Biochemist: The target is a solute-binding protein family 3/N-terminal domain-containing protein from Nitrososphaerota, possibly just one domain of it.

Target sequence: MGIASAAEYIDFFVNLNMGENVPLISFVNNEKMVLKQKLENKNIPKEPLKKGIEILEQLAKEISEMGQDKVIEKYQK

Starting antibody Fv: VH: QVQLVQSGAEVKKPGASVKVSCKASGYSIIVFGIHWVRQAPGQGLEWMGYIFMVDSETKYNEKFKGKATMTSDTSASTAYMELSSLRSDDTAVYYCARSLLTIGVMLYWGQGTTVTVSS VL: DIVMTQSPSTLSASVGDRVTITCKASQSVSTKLAWYQQKPGKAPKLLISDASNLVSGVPSRFSGSGSGTEFTLTISSLQPDDFATYFCQQLYSGPFTFGQGTKLEIK

The predicted pose of the binder on its target:
Amino acid sequence: MGIASAAEYIDFFVNLNMGENVPLISFVNNEKMVLKQKLENKNIPKEPLKKGIEILEQLAKEISEMGQDKVIEKYQK
Amino acid sequence: QVQLVQSGAEVKKPGASVKVSCKASGYSIIVFGIHWVRQAPGQGLEWMGYIFMVDSETKYNEKFKGKATMTSDTSASTAYMELSSLRSDDTAVYYCARSLLTIGVMLYWGQGTTVTVSS
Amino acid sequence: DIVMTQSPSTLSASVGDRVTITCKASQSVSTKLAWYQQKPGKAPKLLISDASNLVSGVPSRFSGSGSGTEFTLTISSLQPDDFATYFCQQLYSGPFTFGQGTKLEIK
Repeated sequence: MGIASAAEYIDFFVNLNMGENVPLISFVNNEKMVLKQKLENKNIPKEPLKKGIEILEQLAKEISEMGQDKVIEKYQK
Repeated sequence: QVQLVQSGAEVKKPGASVKVSCKASGYSIIVFGIHWVRQAPGQGLEWMGYIFMVDSETKYNEKFKGKATMTSDTSASTAYMELSSLRSDDTAVYYCARSLLTIGVMLYWGQGTTVTVSS
Repeated sequence: DIVMTQSPSTLSASVGDRVTITCKASQSVSTKLAWYQQKPGKAPKLLISDASNLVSGVPSRFSGSGSGTEFTLTISSLQPDDFATYFCQQLYSGPFTFGQGTKLEIK
């Protein structure tokens, strides 16, 4: 279905070395905010956006529960 | 782990058109942008535009409006770029590359598609 | 359009040299500047994002700096693998233009 996976968000965060500038939770929340803004557009498919938001919400929950390092380890396996 | 695989090389005559594909292997991300970049023989890189696959939002470099048309097929995890009214100076390697919506940096690149336009 | 001008266009250097490549923007691009390496016949490879963020797996001898209109890519001690063409790209305002490239050659 072409929906982003949690691992792909983690790949970008790690490979671009974003942790030097921002915590993972801040990156996840920013990506989620952008997808939510896109949902307000009437002329686009909403299911892929909703799925992307669900993935980012699950990441945020995992970060809260396990911490950034464990989440990165989980998805970089 | 995600790779972008582009369609094979094309040889075309002036006046024809060509459609280059760019497929993400495995599960593809449609909430990301696909950029197209051209490189003529012995020359530098030119940004042609991008498409955000989920909403088909496109942004073209003005230089390529009317020449290039970017589309996507989200069910096939594939982006396309069609070049119309080909001329010899359209001869180039055409790359696709993937970025995040919020960060336009092109982290993953396709292997390139050589389009040769000759009589 | 924001014009990105690289200098020099060609640079000859020896293994072990420290080299610096400059990229100037025609207007401020904040820190929205990336550096790419390209070898003949291959796709570009991202080295640095956001002016100074070294991409994972890129050797630490590479570094980037700058903001606004002037940016540098530095290789502290050239290795044989570093002979390639280098491009900057601004990601501040579309069209997201590249510099013309700097070819780094063996002296």

Structural biologist: The structures and binding effects, however plausible, are all computed predictions rather than measurements.

Biochemist: Numbering each chain sequentially, with H: and L: for the antibody's heavy and light chains and no prefix for the target, does H:Y108→R strengthen binding?

Structural biologist: No, predicted binding stays about the same. This CDR-H3 position trades packing against F12 for a salt bridge with D11, perhaps an even exchange. The starting design remains our reference, the best so far, on which each step builds.

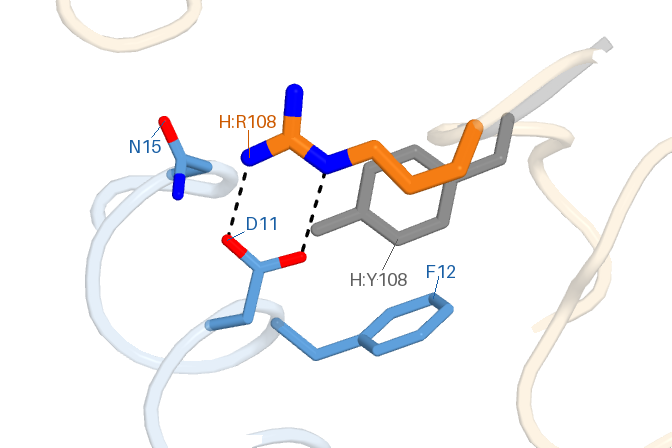
H:Y108→R, with the old side chain gray, the new one orange, and target residues D11, F12 and N15 blue. In every panel, a dashed line is a polar contact in that particular model; the text goes by what most predictions agree on, which may be fewer bonds.

Biochemist: Claim: H:I30→Y with H:F52→D binds better than the reference. Agree or disagree?

Structural biologist: Disagree; it's predicted to be about equal. The CDR-H1 tyrosine keeps P48 and reaches G2 and I3, while the CDR-H2 aspartate replaces packing against K38 with a salt bridge. Other packing around V34 and K38 disappears, which may offset those gains.

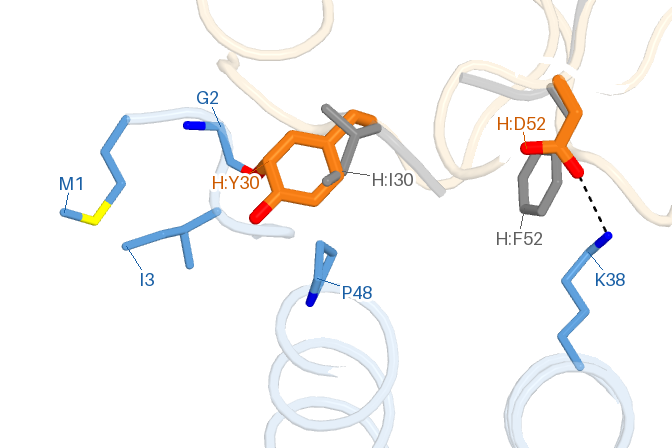
H:I30→Y and H:F52→D with target residues G2, I3, K38 and P48.

Biochemist: Briefly: H:I30→Y alone and binding?

Structural biologist: No predicted effect. The ring still meets P48 and now also M1, but touching the target's N-terminus seems to add little.

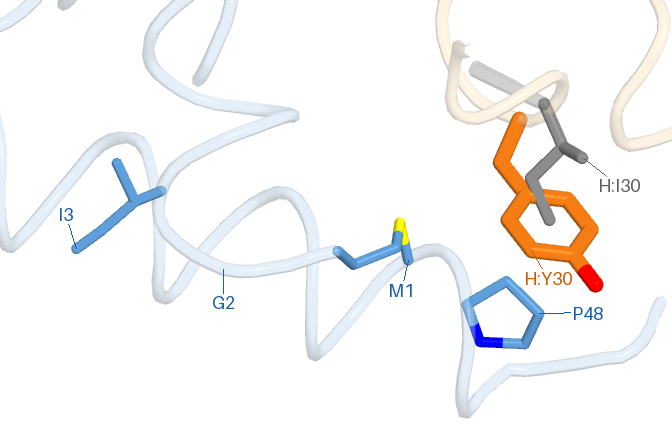
H:I30→Y with target residues M1, G2, I3 and P48.

Biochemist: Does H:V105→L strengthen binding?

Structural biologist: No, modelled binding gets weaker, so valine stays. In CDR-H3 it only grazes F12 and L16, whereas leucine rests against L16. That added contact doesn't explain the loss.

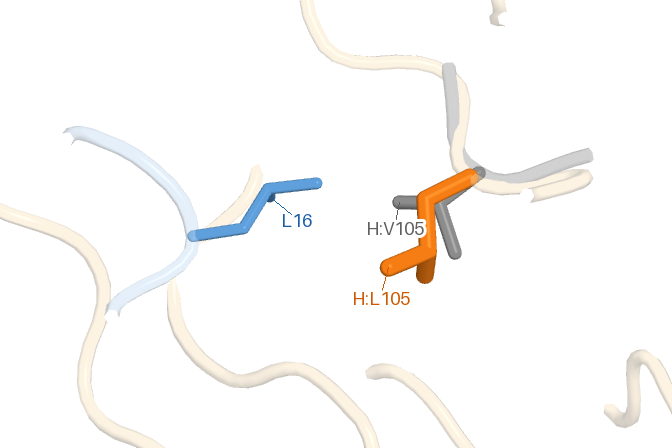
H:V105→L with target residue L16.

Biochemist: Claim: the H:I30→S variant is a better binder. Agree?

Structural biologist: Disagree; it's computed to be about equal. Serine gives up most of the contact with P48. Since isoleucine, tyrosine and serine fare alike, this side chain probably contributes little.

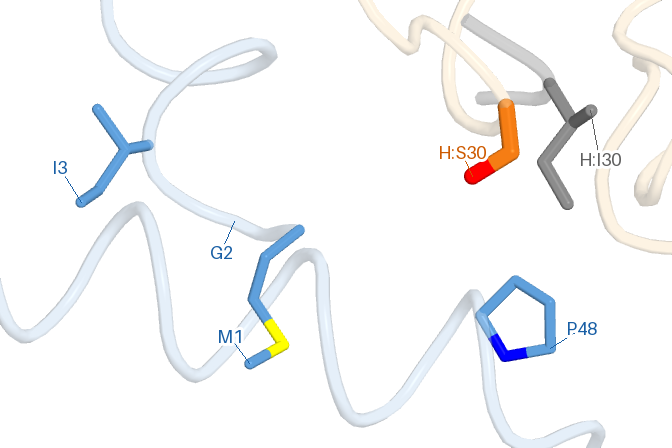
H:I30→S with target residues M1, G2, I3 and P48.

Biochemist: Briefly: H:I29→F and binding?

Structural biologist: No effect is expected. Neither side chain makes a lasting target contact from this CDR-H1 position.

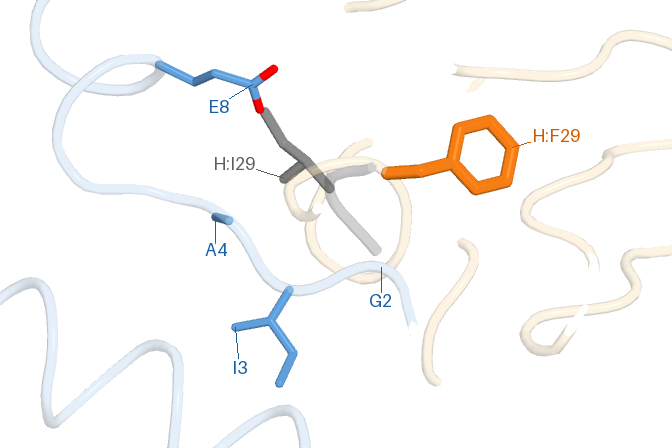
H:I29→F with target residues G2, I3, A4 and E8.

Biochemist: Does L:S56→I tighten binding?

Structural biologist: No, predicted binding is about unchanged. Either CDR-L2 residue lies against N15 and hydrogen-bonds to it backbone to backbone. That bond doesn't need serine's hydroxyl, which may explain the tolerance.

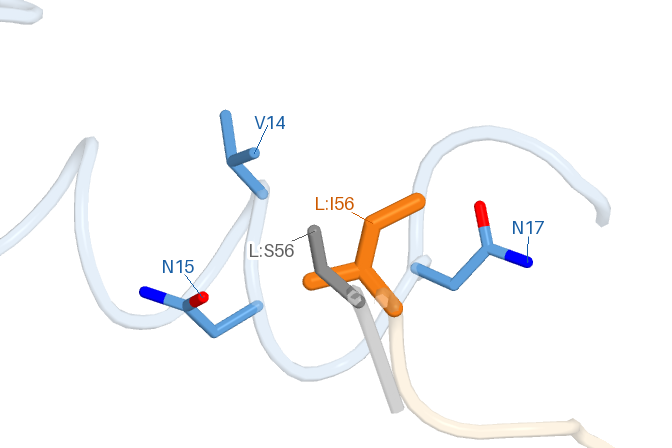
L:S56→I with target residues V14, N15 and N17.

Biochemist: Claim: H:F52→L beats the reference. Agree or disagree?

Structural biologist: Disagree; the predictions put them about level. The smaller leucine only brushes K38, where phenylalanine packs against it, so that packing looks dispensable.

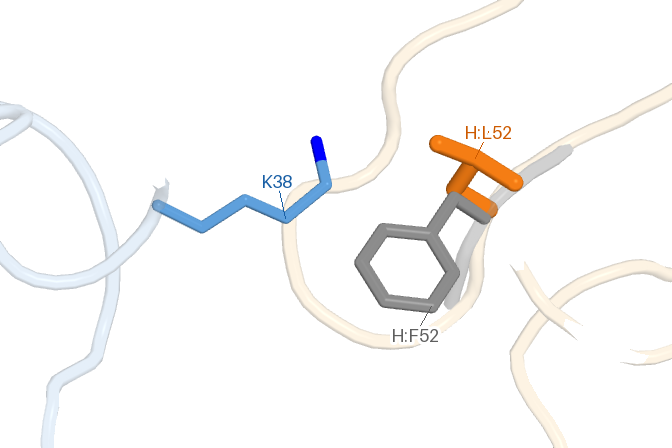
H:F52→L with target residue K38.

Biochemist: In brief, what does H:S28→H do to binding?

Structural biologist: Nothing appreciable, as modelled. In CDR-H1, serine skims E8 and histidine skims G2, I3 and S5, neither forming a firm contact.

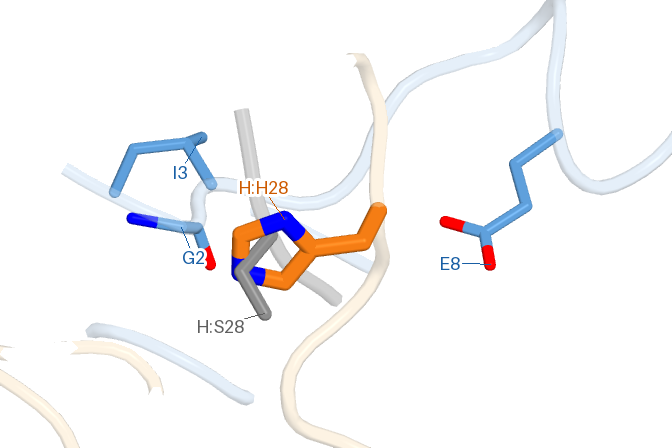
H:S28→H with target residues G2, I3 and E8.

Biochemist: Does H:V54→I strengthen binding?

Structural biologist: No, computed binding stays about the same. Both branched side chains cover P48 and L49 from CDR-H2, and the extra carbon finds no new partner. The starting design is still the reference.

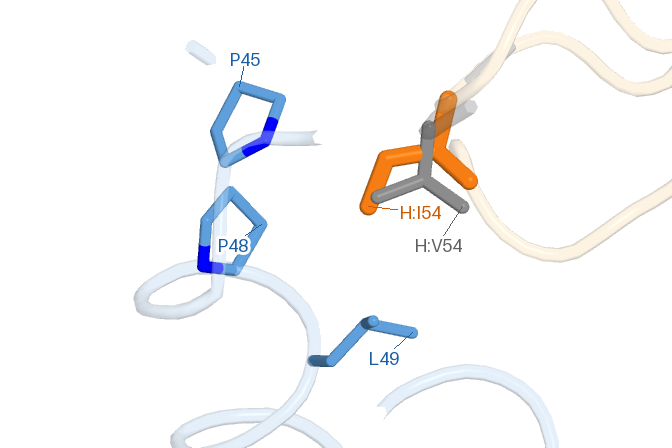
H:V54→I with target residues P45, P48 and L49.

Biochemist: Claim: H:V31→Y makes a better binder. Agree or disagree?

Structural biologist: Agree, it's predicted to bind better. In CDR-H1, valine packs only against L35. Tyrosine keeps that contact, extends to P48 and G52, and hydrogen-bonds to their backbones. Glycine leaves room on a helix surface, which plausibly suits a long ring tipped with a hydroxyl. This variant becomes the reference.

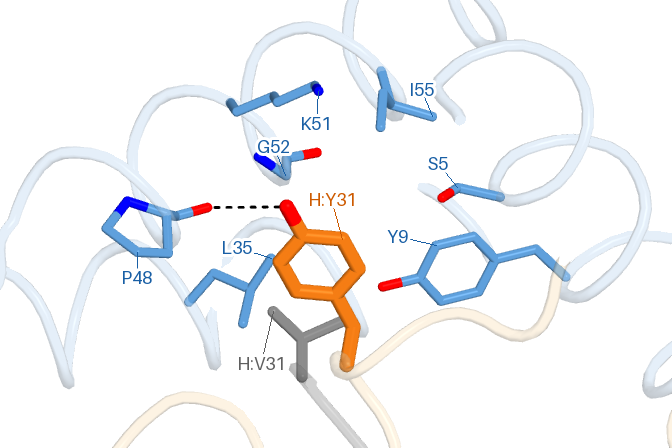
H:V31→Y with target residues including L35, P48 and G52.

Biochemist: Briefly: H:S99→Q and binding?

Structural biologist: It impairs predicted binding, so serine stays. Both residues make only glancing contact with F12 from CDR-H3, but H:I29 loses its packing against E8 and Y9. The longer side chain may disturb the neighboring loop.

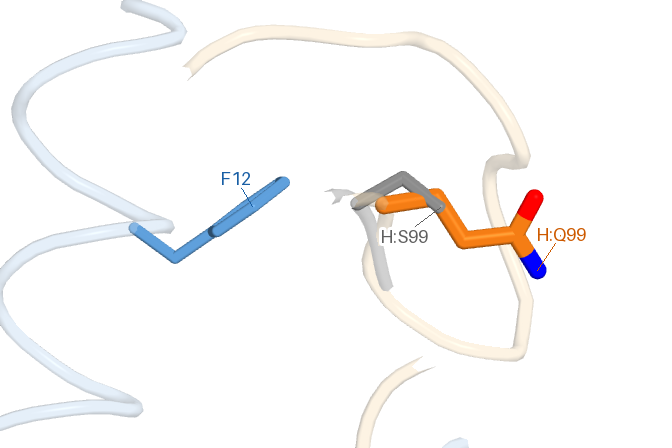
H:S99→Q with target residue F12.

Biochemist: Do H:L100→G and H:Y108→D together strengthen binding?

Structural biologist: Yes, they strengthen modelled binding, and both CDR-H3 edits join the reference. Glycine gives up leucine's packing against Y9, F12 and F27. Aspartate loses tyrosine's contact with F12 and the hydrogen bonds it makes by this stage to D11 and N15.

Those losses don't explain an improvement. However, H:Y31 shifts from L35 toward S5 and Y9, and the H:S28 backbone bonds to E8, so removing bulk may let the loops settle differently. This step can't tell us which edit is responsible.

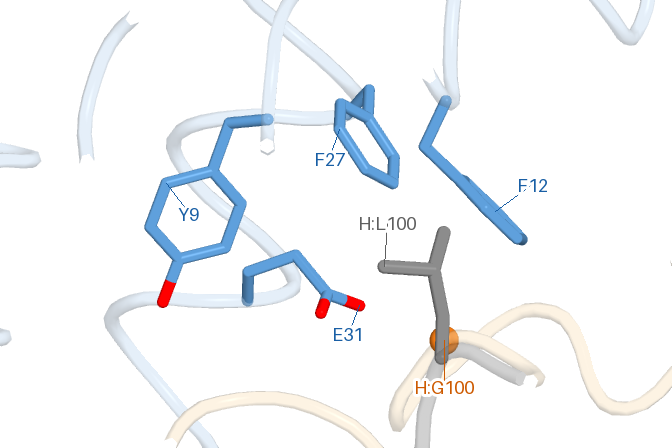
H:L100→G with target residues Y9, F12, F27 and E31.

Biochemist: Claim: L:G94→P binds better than that reference. Agree?

Structural biologist: Agree, it's computed to bind better, and it carries forward. Neither residue has a stable target contact from CDR-L3, so the effect is presumably indirect, perhaps through proline stiffening the loop. Elsewhere, H:V54 picks up L49 and H:I103 picks up F12, while H:F52 leaves L35.

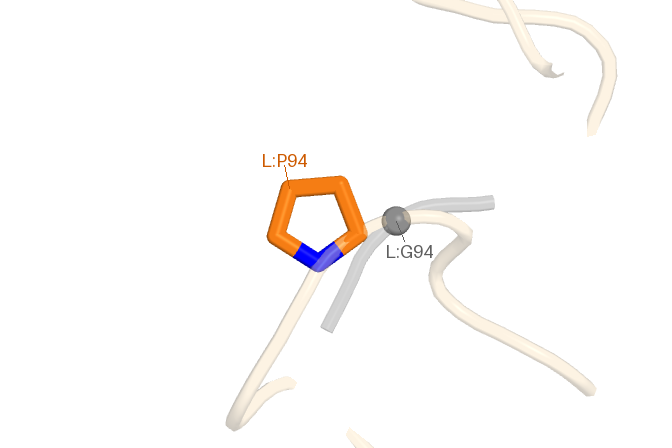
L:G94→P, with no target residue close enough to draw.

Biochemist: Briefly: H:M53→P plus H:G104→P, and binding?

Structural biologist: The pair improves predicted binding and enters the reference. These CDR-H2 and CDR-H3 positions hold no steady contact with the target before or after. H:T102 gains packing against V34, while some packing against F12, L16 and K38 goes. Proline's restricted backbone could preorganize the loops, but neither edit can be credited alone.

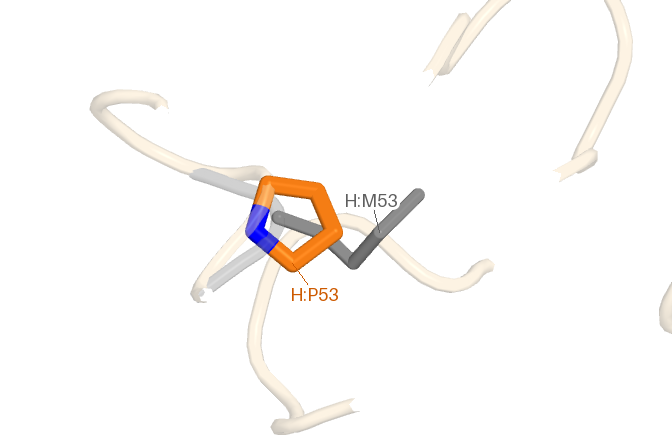
H:M53→P, with no target residue near enough to show.

Biochemist: Does H:D55→Q strengthen binding?

Structural biologist: No, binding is expected to weaken, so aspartate stays. From CDR-H2 it packs against K38 and I44 and forms a salt bridge with K38. Neutral glutamine keeps only the K38 packing, and the H:E57 salt bridge to that lysine goes too. Negative charge appears to matter here.

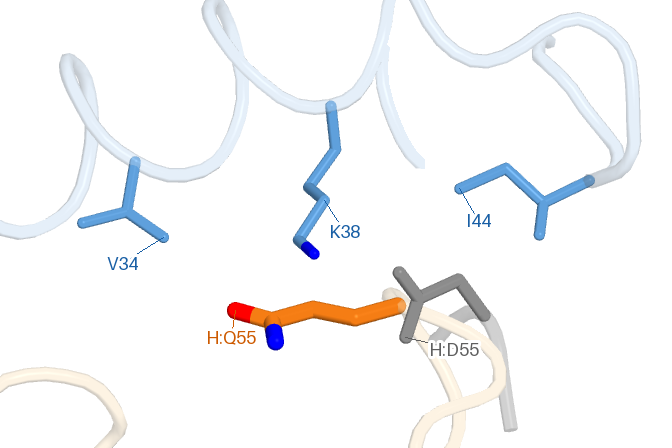
H:D55→Q with target residues V34, K38 and I44.

Biochemist: Claim: H:Y31→V with H:F32→H beats the reference. Agree or disagree?

Structural biologist: Disagree; it's predicted to bind far worse, and neither edit is kept. Valine retains Y9 but loses the packing against S5 and G52 and the bonds to the P48 and G52 backbones. Phenylalanine lies against E8, Y9 and F12, whereas the more polar histidine hardly reaches E8. The earlier step at H:31 suggests that losing tyrosine contributes, but histidine's share is unresolved.

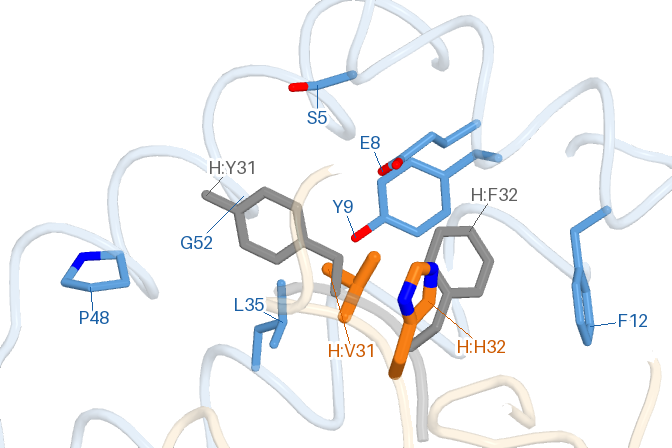
H:Y31→V and H:F32→H with target residues including E8, Y9, F12, P48 and G52.

Biochemist: Briefly: H:Y27→S and binding?

Structural biologist: No real effect is predicted, so the reference stands. Serine still sits against E8, and its CDR-H1 neighbor H:S28 adds a hydrogen bond there, while H:I103 loses F12. The ring seems unnecessary.

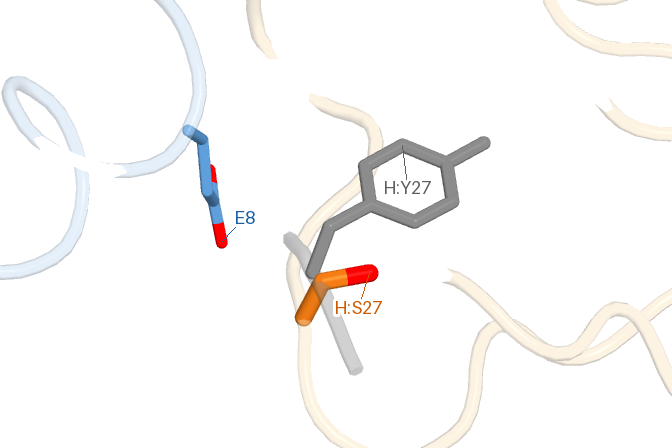
H:Y27→S with target residue E8.

Biochemist: Which design ranks highest overall?

Structural biologist: The one carrying H:V31→Y, H:M53→P, H:L100→G, H:G104→P, H:Y108→D and L:G94→P. It is predicted to bind far better than the start, and its interface is modelled with confidence.

Its sequence: VH: QVQLVQSGAEVKKPGASVKVSCKASGYSIIYFGIHWVRQAPGQGLEWMGYIFPVDSETKYNEKFKGKATMTSDTSASTAYMELSSLRSDDTAVYYCARSGLTIPVMLDWGQGTTVTVSS VL: DIVMTQSPSTLSASVGDRVTITCKASQSVSTKLAWYQQKPGKAPKLLISDASNLVSGVPSRFSGSGSGTEFTLTISSLQPDDFATYFCQQLYSPPFTFGQGTKLEIK

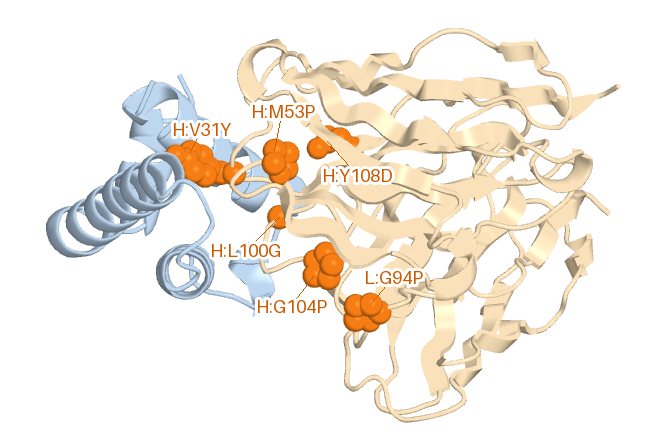
The whole final complex, with the target pale blue, the binder pale orange, and side chains that differ from the start as orange spheres.

Biochemist: So what does this target want from a binder?

Structural biologist: The predictions favor tyrosine at H:31, long enough to hydrogen-bond to the P48 and G52 backbones, and an acidic residue at H:55, joining H:E57 around K38. They also favor keeping H:F32 against Y9 and F12, though its replacement is seen only in a paired edit.

The modelled interface also uses hydrophobic side chains against the target's helices: H:V54 at P48 and L49, H:L101 at V34 and L35, H:I103 at F12, M18 and F27, and H:L107 at F12 and L16. Polar H:T102 and L:N53 bond to E31 and N21 respectively, and the CDR-L2 backbone bonds to N15 and N17. Most of these positions are never varied, so their importance is inferred from structure.

Behind those contacts, the predictions favor proline at L:94, prolines at H:53 and H:104 together, and H:G100 paired with H:D108. They argue against glutamine at H:55 or H:99, leucine at H:105, and especially valine at H:31 combined with histidine at H:32. Extra contact with the target's N-terminus brings no predicted gain.